Point mutations in a minibinder against a Flavobacteriales lipoprotein-sorting protein

The target was the outer membrane lipoprotein-sorting protein from Flavobacteriales.

Target sequence: MRLFLYILFFCAAFSVSAQSSDAKNRMLELLNQLLSTPKYECDITIKIDVKFINMKERTGKMMYHSPEKIDYKIKGFAFLPKNELTSSSTKLLSNDFVAIGLEDQLINNQPCAVIKVIPIDIESTIVAGQFWINNNNEVCKMTFVTKDKGSYTANLFYKNNPFKLPSKAIVTFDVKDQKLPALLTGDLEGYSSEDTFNEVSKGKIEINYFNYTIN

Starting binder sequence: NIDEELKKNLKRVLKALHAYFATKMGEGFKKIDKGDKQGEKDVKFYLKVSRKIKKKAKKNPNSKEVVDEVVDELDDEETKKDLKSVYDEAQ

Predicted structure:
């Protein structure tokens, strides 16, 4: 094992610019893909499963205009934050960043490139992102680490779609340093942020996307 | 013209330096995964050096001056040597 690590270090020194340039290029390609996504509409269902909140599944419409402008029409559900996965990704990738290629991993039996992204801007609220990208350039998994508000992970699933749009997203997050109720449910009636402030808990949001219409 | 050649050279040097920093930070993250406390220090250090280079490159298109100024601000002799080597190889 130690001899193998020395060989890897030596090889990395000779190929450092090629390997790391590939990771950076792949993230810039992802950014271009995100920015070139056409306007679309779809139906969605949202299910929130967290401690102290067991919200029933709700159905509505999502209208995508740009990474920064996504509208929802979901009865009784007005608190979804601006920090959608696409918006967070484009903000992270639109400024200077370091892209670090890590060892490939299997996600749902698909080989994925694993790339850690660290913004150079020290004012960023996201201090690191990590992306698992399959051979079809679909993001199967992503993680965001925030400065003060914990981390969240999205697992994304796809059905054949020419614009690489997901059919399902499962977002999990740790609310140790942030109250999920305060972040997600500031607009929900009858919810108290104090009910969750003293416990470490994981939250889960499941989103299904269907009936895509590209405009 | 000369300004376009300077910008092309700076872009080439910054790309090579990015690869160097990404490699060093990747090694630091592997140390963190193994519980080695030095990994966190390494990641913070190379990120800091990367930020210094980007800051100076915004003000000065001369890549040699940018690299030399950052090298002069460092105490770590190995990193100084590495930055000069990456610069030379990018020429």
């Amino acid at each position: 094992m130690r001899l193998f690590l020395y060989i890897l270090f030596f090889c990395a020194a000779f190929s450092v610019s090629a390997q790391s340039s590939d990771a950076k290029n792949r993230m810039l390609e992802l950014l271009n893909q995100l920015l070139s996504t056409p306007k679309y509409e779809c139906d969605i269902t949202i299910k929130i499963d967290v401690k102290f909140i067991n919200m029933k599944e709700r159905t509505g419409k999502m209208m995508y205009h740009s990474p920064e402008k996504i509208d929802y029409k979901i009865k009784g559900f007005a608190f979804l934050p601006k920090n959608e996965l696409t918006s967070s990704s484009t903000k992270l990738l639109s400024n200077d960043f370091v892209a670090i290629g890590l060892e490939d991993q299997l996600i749902n039996n698909q080989p994925c490139a694993v790339i850690k992204v660290i913004p150079i801007d020290i004012e960023s609220t996201i201090v690191a992102g990590q992306f698992w990208i399959n051979n079809n350039n679909e993001v199967c998994k992503m993680t965001f680490v925030t400065k003060d508000k914990g981390s969240y992970t999205a697992n994304l699933f796809y059905k054949n779609n020419p614009f690489k749009l997901p059919s399902k997203a499962i977002v999990t997050f740790d609310v140790k340093d942030q109250k999920l109720p305060a972040l997600l449910t500031g607009d929900l009636e009858g919810y108290s942020s104090e009910d969750t402030f003293n416990e470490v808990s994981k939250g889960k949001i499941e989103i299904n996307y269907f009936n895509y219409t590209i405009n | 013209n000369i300004d376009e050649e300077l910008k092309k050279n700076l872009k080439r040097v910054l790309k090579a330096l990015h690869a160097y920093f990404a490699t060093k930070m990747g090694e630091g993250f592997k140390k963190i995964d193994k519980g080695d406390k030095q990994g966190e220090k390494d990641v913070k250090f190379y990120l800091k050096v990367s930020r210094k280079i980007k800051k100076k490159a915004k003000k000065n298109p001369n890549s040699k001056e940018v690299v030399d100024e950052v090298v002069d601000e460092l105490d770590d002799e190995e990193t100084k040597k590495d930055l000069k080597s990456v610069y030379d190889e990018a020429q």

All structures and binding outcomes reported here were computed, not measured.

In the first trial, the predicted verdict on T23D in the binder was improved binding. T23, in helix 1, had rested against target V16. The aspartate kept that contact and added a hydrogen bond to target S20, and the binder shifted its pose. A carboxylate is a good acceptor for a serine hydroxyl, which may account for the gain. The variant became the current lead.

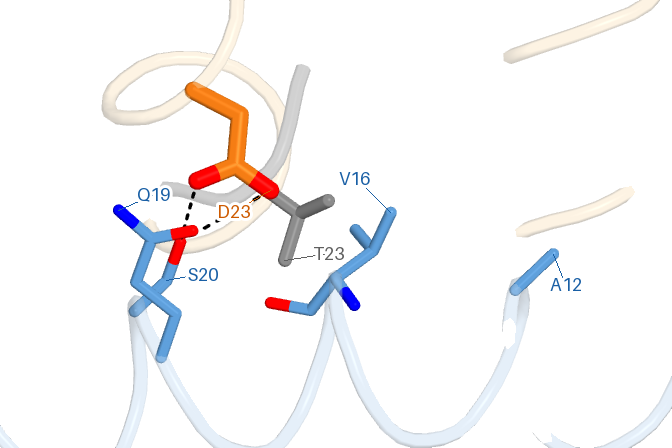
T23D near target V16, Q19 and S20, with the old side chain in gray, the new one in orange and target residues in blue. Each close-up shows one of several predicted models, with close polar atoms joined by dashes; the discussion ignores those that don't recur across predictions.

Predicted binding with G26S worsened sharply. G26, in helix 1, had only grazed target I100, and the serine variant could not be placed on the target with confidence. Glycine may allow a close approach here that even a small side chain obstructs.

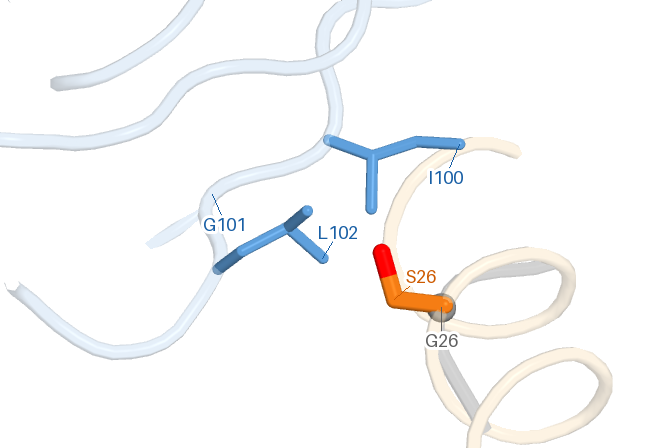
G26S overlaid on the earlier pose, with target I100, G101 and L102.

Owing to A22L, the modelled complex weakened greatly. The methyl group of A22, in helix 1, had sat against target I100, whereas leucine gave no reliable binding pose. The larger, branched side chain probably did not fit the available space.

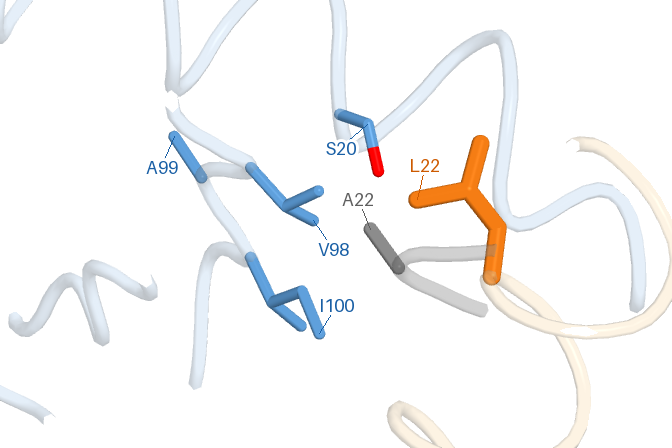
A22L beside target S20, V98, A99 and I100.

The M25F trial returned a binder predicted to be much looser than the current lead. M25, also in helix 1, had packed against target I100, and no dependable pose emerged with phenylalanine. Both residues are hydrophobic, so the rigid ring may have been unable to follow a surface that flexible methionine could.

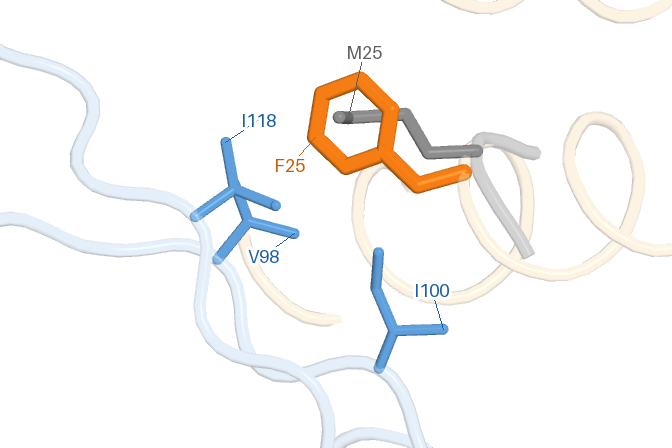
M25F superimposed on the earlier pose, with target V98, I100 and I118.

Benchmarked against the current lead, the F29A variant ranked far lower for predicted binding. The F29 ring in helix 1 had lain against target I100 and K116, and with alanine the binder's placement became uncertain. A methyl group presumably could not reach across the isoleucine and the aliphatic part of the lysine.

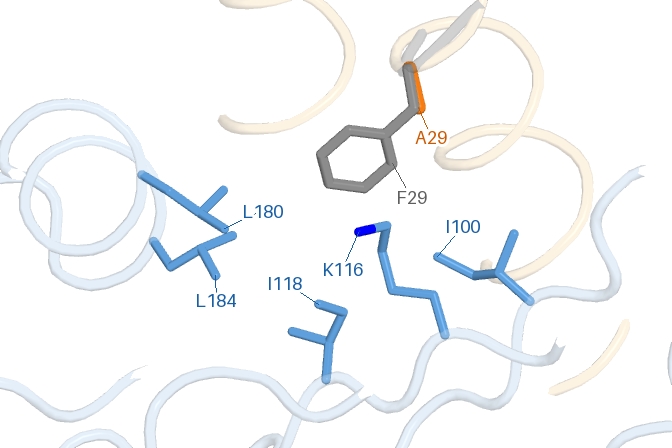
F29A overlaid on the earlier pose, with target I100, K116 and I118.

Once D23S was made, the binder was expected to grip the target more loosely than the current lead. D23 had contacted target V16 and hydrogen-bonded to target S20, but serine only brushed them. With threonine also ranking below aspartate, a small hydroxyl side chain appeared to be a poor substitute for the carboxylate. D23 was retained.

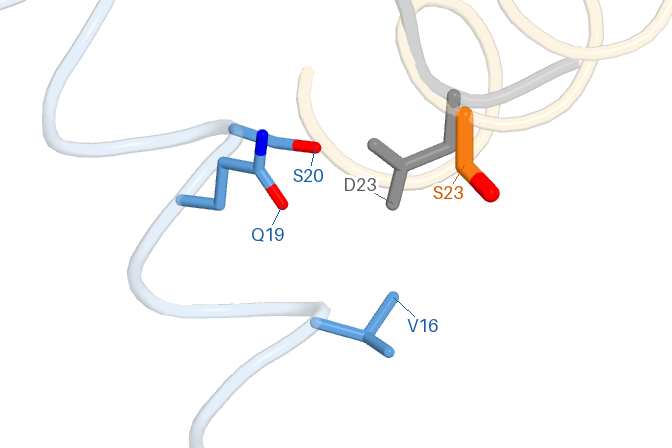
D23S beside target V16, Q19 and S20.

The computed verdict on M25I was much worse binding. Methionine had leaned on target I100, while the isoleucine variant lacked a credible pose. Isoleucine is similar in size but branches next to the backbone. Together with M25F, this suggested that reach and flexibility mattered as well as hydrophobicity.

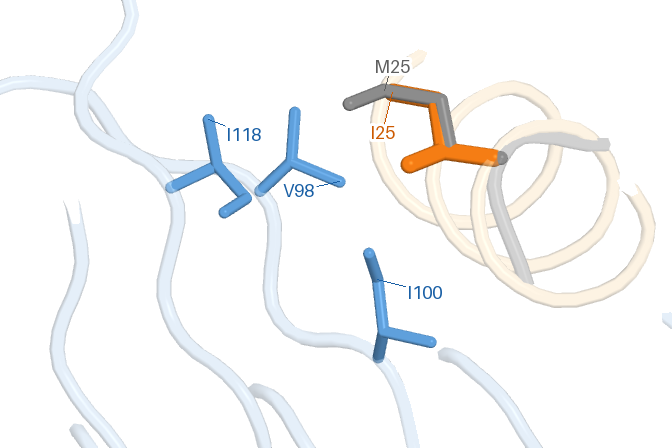
M25I laid onto the earlier pose, with target V98, I100 and I118.

Binding with H18F was predicted to worsen greatly. In the current lead, H18 of helix 1 lay against target I120, and with phenylalanine no bound arrangement could be trusted. The mutation kept a ring but removed its polar nitrogens, which may have been costly near the charged target residues K24 and D96.

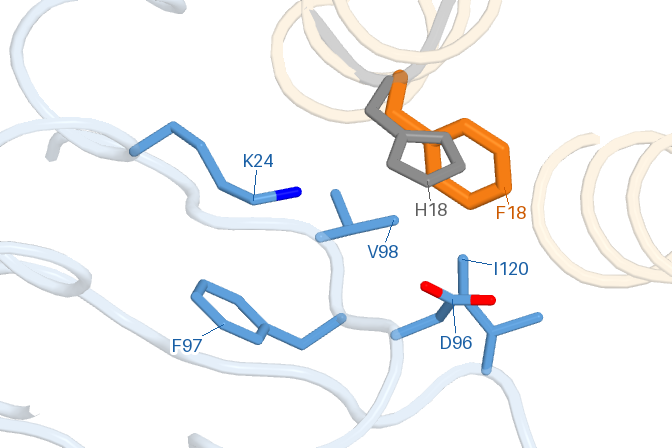
H18F superimposed on the earlier pose, with target K24, D96, V98 and I120.

As a result of K44L, the modelled complex became far weaker. K44, in helix 2, had made only marginal contact with target L183, yet the leucine variant could not be positioned reliably. The contacts did not explain so large a loss.

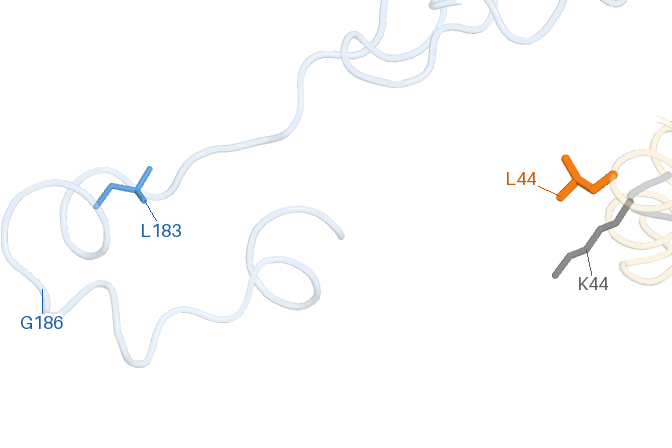
K44L near target L183 and G186.

The K54F trial gave a binder predicted to be about on par with the current lead. K54, in helix 2, had packed against target D96 and I120 and formed a salt bridge with the aspartate. Phenylalanine kept only the I120 contact, but binder K58 took up a salt bridge with target D96, which may have offset the loss. The mutation was not carried forward.

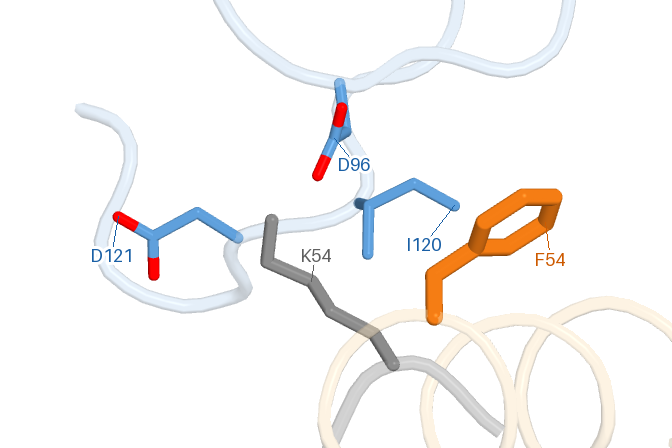
K54F beside target D96, I120 and D121.

Compared with the current lead, the R51Y variant ranked much lower for computed binding. R51, in helix 2, had hydrogen-bonded to the target backbone at I120 and L184 while lying along target I120 and I122. Tyrosine left the pose unresolved. Its stiff ring and lone hydroxyl probably could not replace a long chain ending in several hydrogen-bond donors.

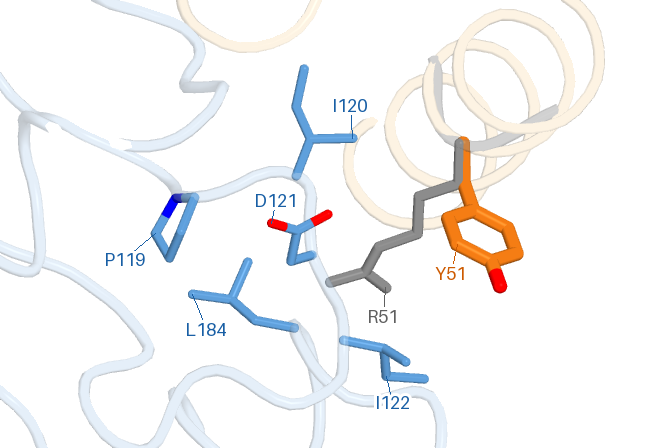
R51Y overlaid on the earlier pose, with target P119, I120, I122 and L184.

With S50L in place, the binder was expected to hold the target more tightly than the current lead. S50, in helix 2, had scarcely reached target I120, whereas leucine packed against both V98 and I120 of the target. The longer, nonpolar side chain likely filled space over these hydrophobic residues that serine had left open. T23D+S50L became the current lead.

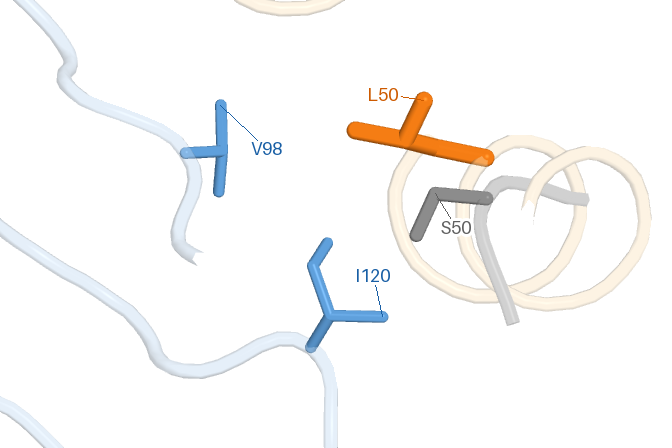
S50L beside target V98 and I120.

For A22M, the predicted verdict was a large loss of binding. In the new lead, A22 lightly touched target S20, V98, A99 and I100, and methionine yielded no convincing pose. Since a flexible chain fared poorly just as leucine had, size was the likely constraint at this position.

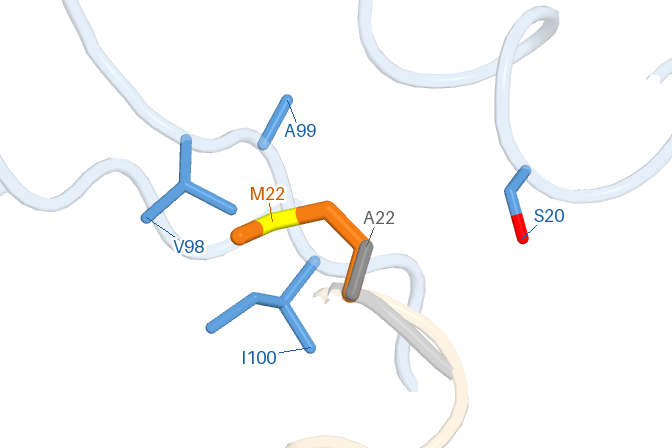
A22M laid onto the earlier pose, with target S20, V98, A99 and I100.

Computed binding with M25W fell steeply. M25 had still rested on target I100, but the tryptophan variant had no well-defined placement. Phenylalanine, isoleucine and tryptophan had now all ranked far below methionine, consistent with a site that suits a slender, unbranched side chain.

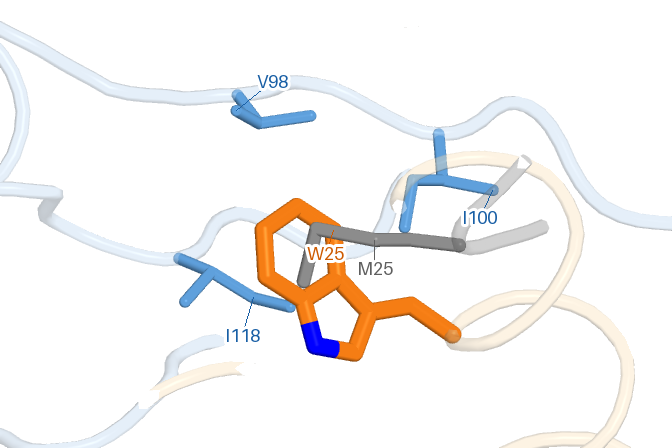
M25W beside target V98, I100 and I118.

Owing to R51V, the complex was predicted to weaken severely. In the current lead, R51 hydrogen-bonded to the target backbone at P119, I120 and L184 and packed against target I120 and I122. No reliable pose was obtained with valine, whose short side chain cannot donate hydrogen bonds. As with tyrosine, losing the arginine's bonds to the backbone was a plausible cause.

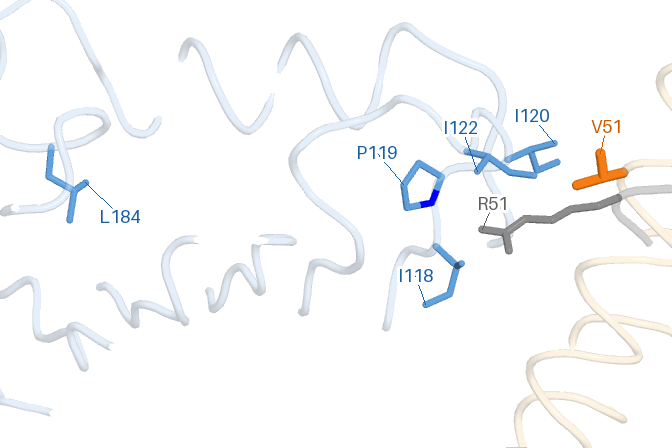
R51V near target P119, I120, I122 and L184.

Once H18E was made, the binder was expected to grip the target far more tightly than the current lead. In that lead, H18 had packed against target K24 and V98 and hydrogen-bonded to the backbone of target A99. Glutamate gave up that hydrogen bond, kept the V98 contact and formed a salt bridge with K24, while binder M25 gained a contact with target V98. These gains apparently outweighed the like charge of target D96 nearby. Read alongside H18F, the result suggested that the position rewards a polar partner for the target. The mutation was kept.

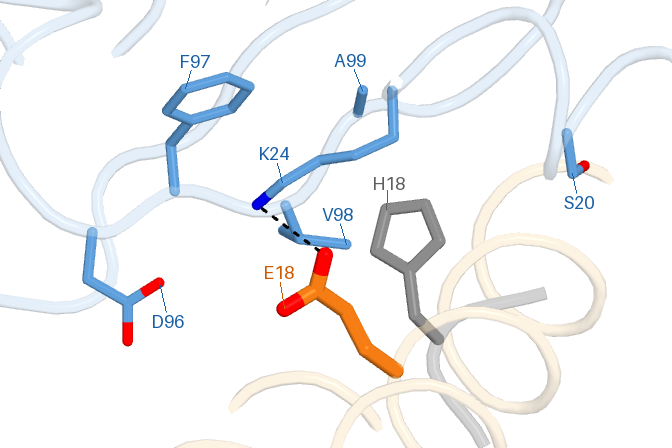
H18E beside target K24, D96, V98 and A99.

The best design overall was H18E+T23D+S50L. It ranked far above the starting binder for predicted binding, and its interface was modelled with confidence.

Final binder sequence: NIDEELKKNLKRVLKALEAYFADKMGEGFKKIDKGDKQGEKDVKFYLKVLRKIKKKAKKNPNSKEVVDEVVDELDDEETKKDLKSVYDEAQ

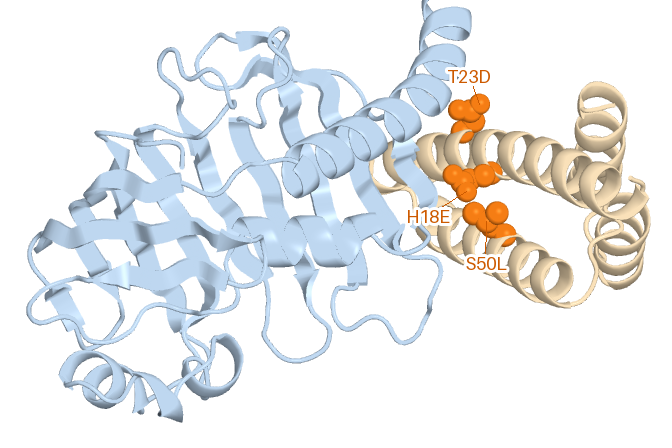
The whole final complex, with the target in pale blue, the binder in pale orange and the side chains changed by H18E+T23D+S50L as orange spheres.

Taken together, the predictions favored a binder that covered the target's hydrophobic strand residues V98, I100 and I118, and the adjoining loop residue I120, with closely fitted nonpolar side chains. On binder helix 1, this meant a small alanine at 22, a flexible methionine at 25 and a large phenylalanine at 29, with glycine at 26. On helix 2, it meant leucine at 50 against target V98 and I120. Binder L47 lay against target I118, although that position was never varied.

Around this patch, the predictions favored charged side chains with specific partners: binder E18 with target K24, binder D23 with target S20, and binder R51 with the target backbone at P119 and I120. Binder K54 paired with target D96 but appeared replaceable when K58 took over that role.

The predictions disfavored larger residues at binder positions 22 and 26, rings or branching at 25, truncation at 29, phenylalanine at 18, serine or threonine at 23, and replacement of the arginine at 51. Leucine at 44 was also strongly disfavored, although the original lysine hardly met the target.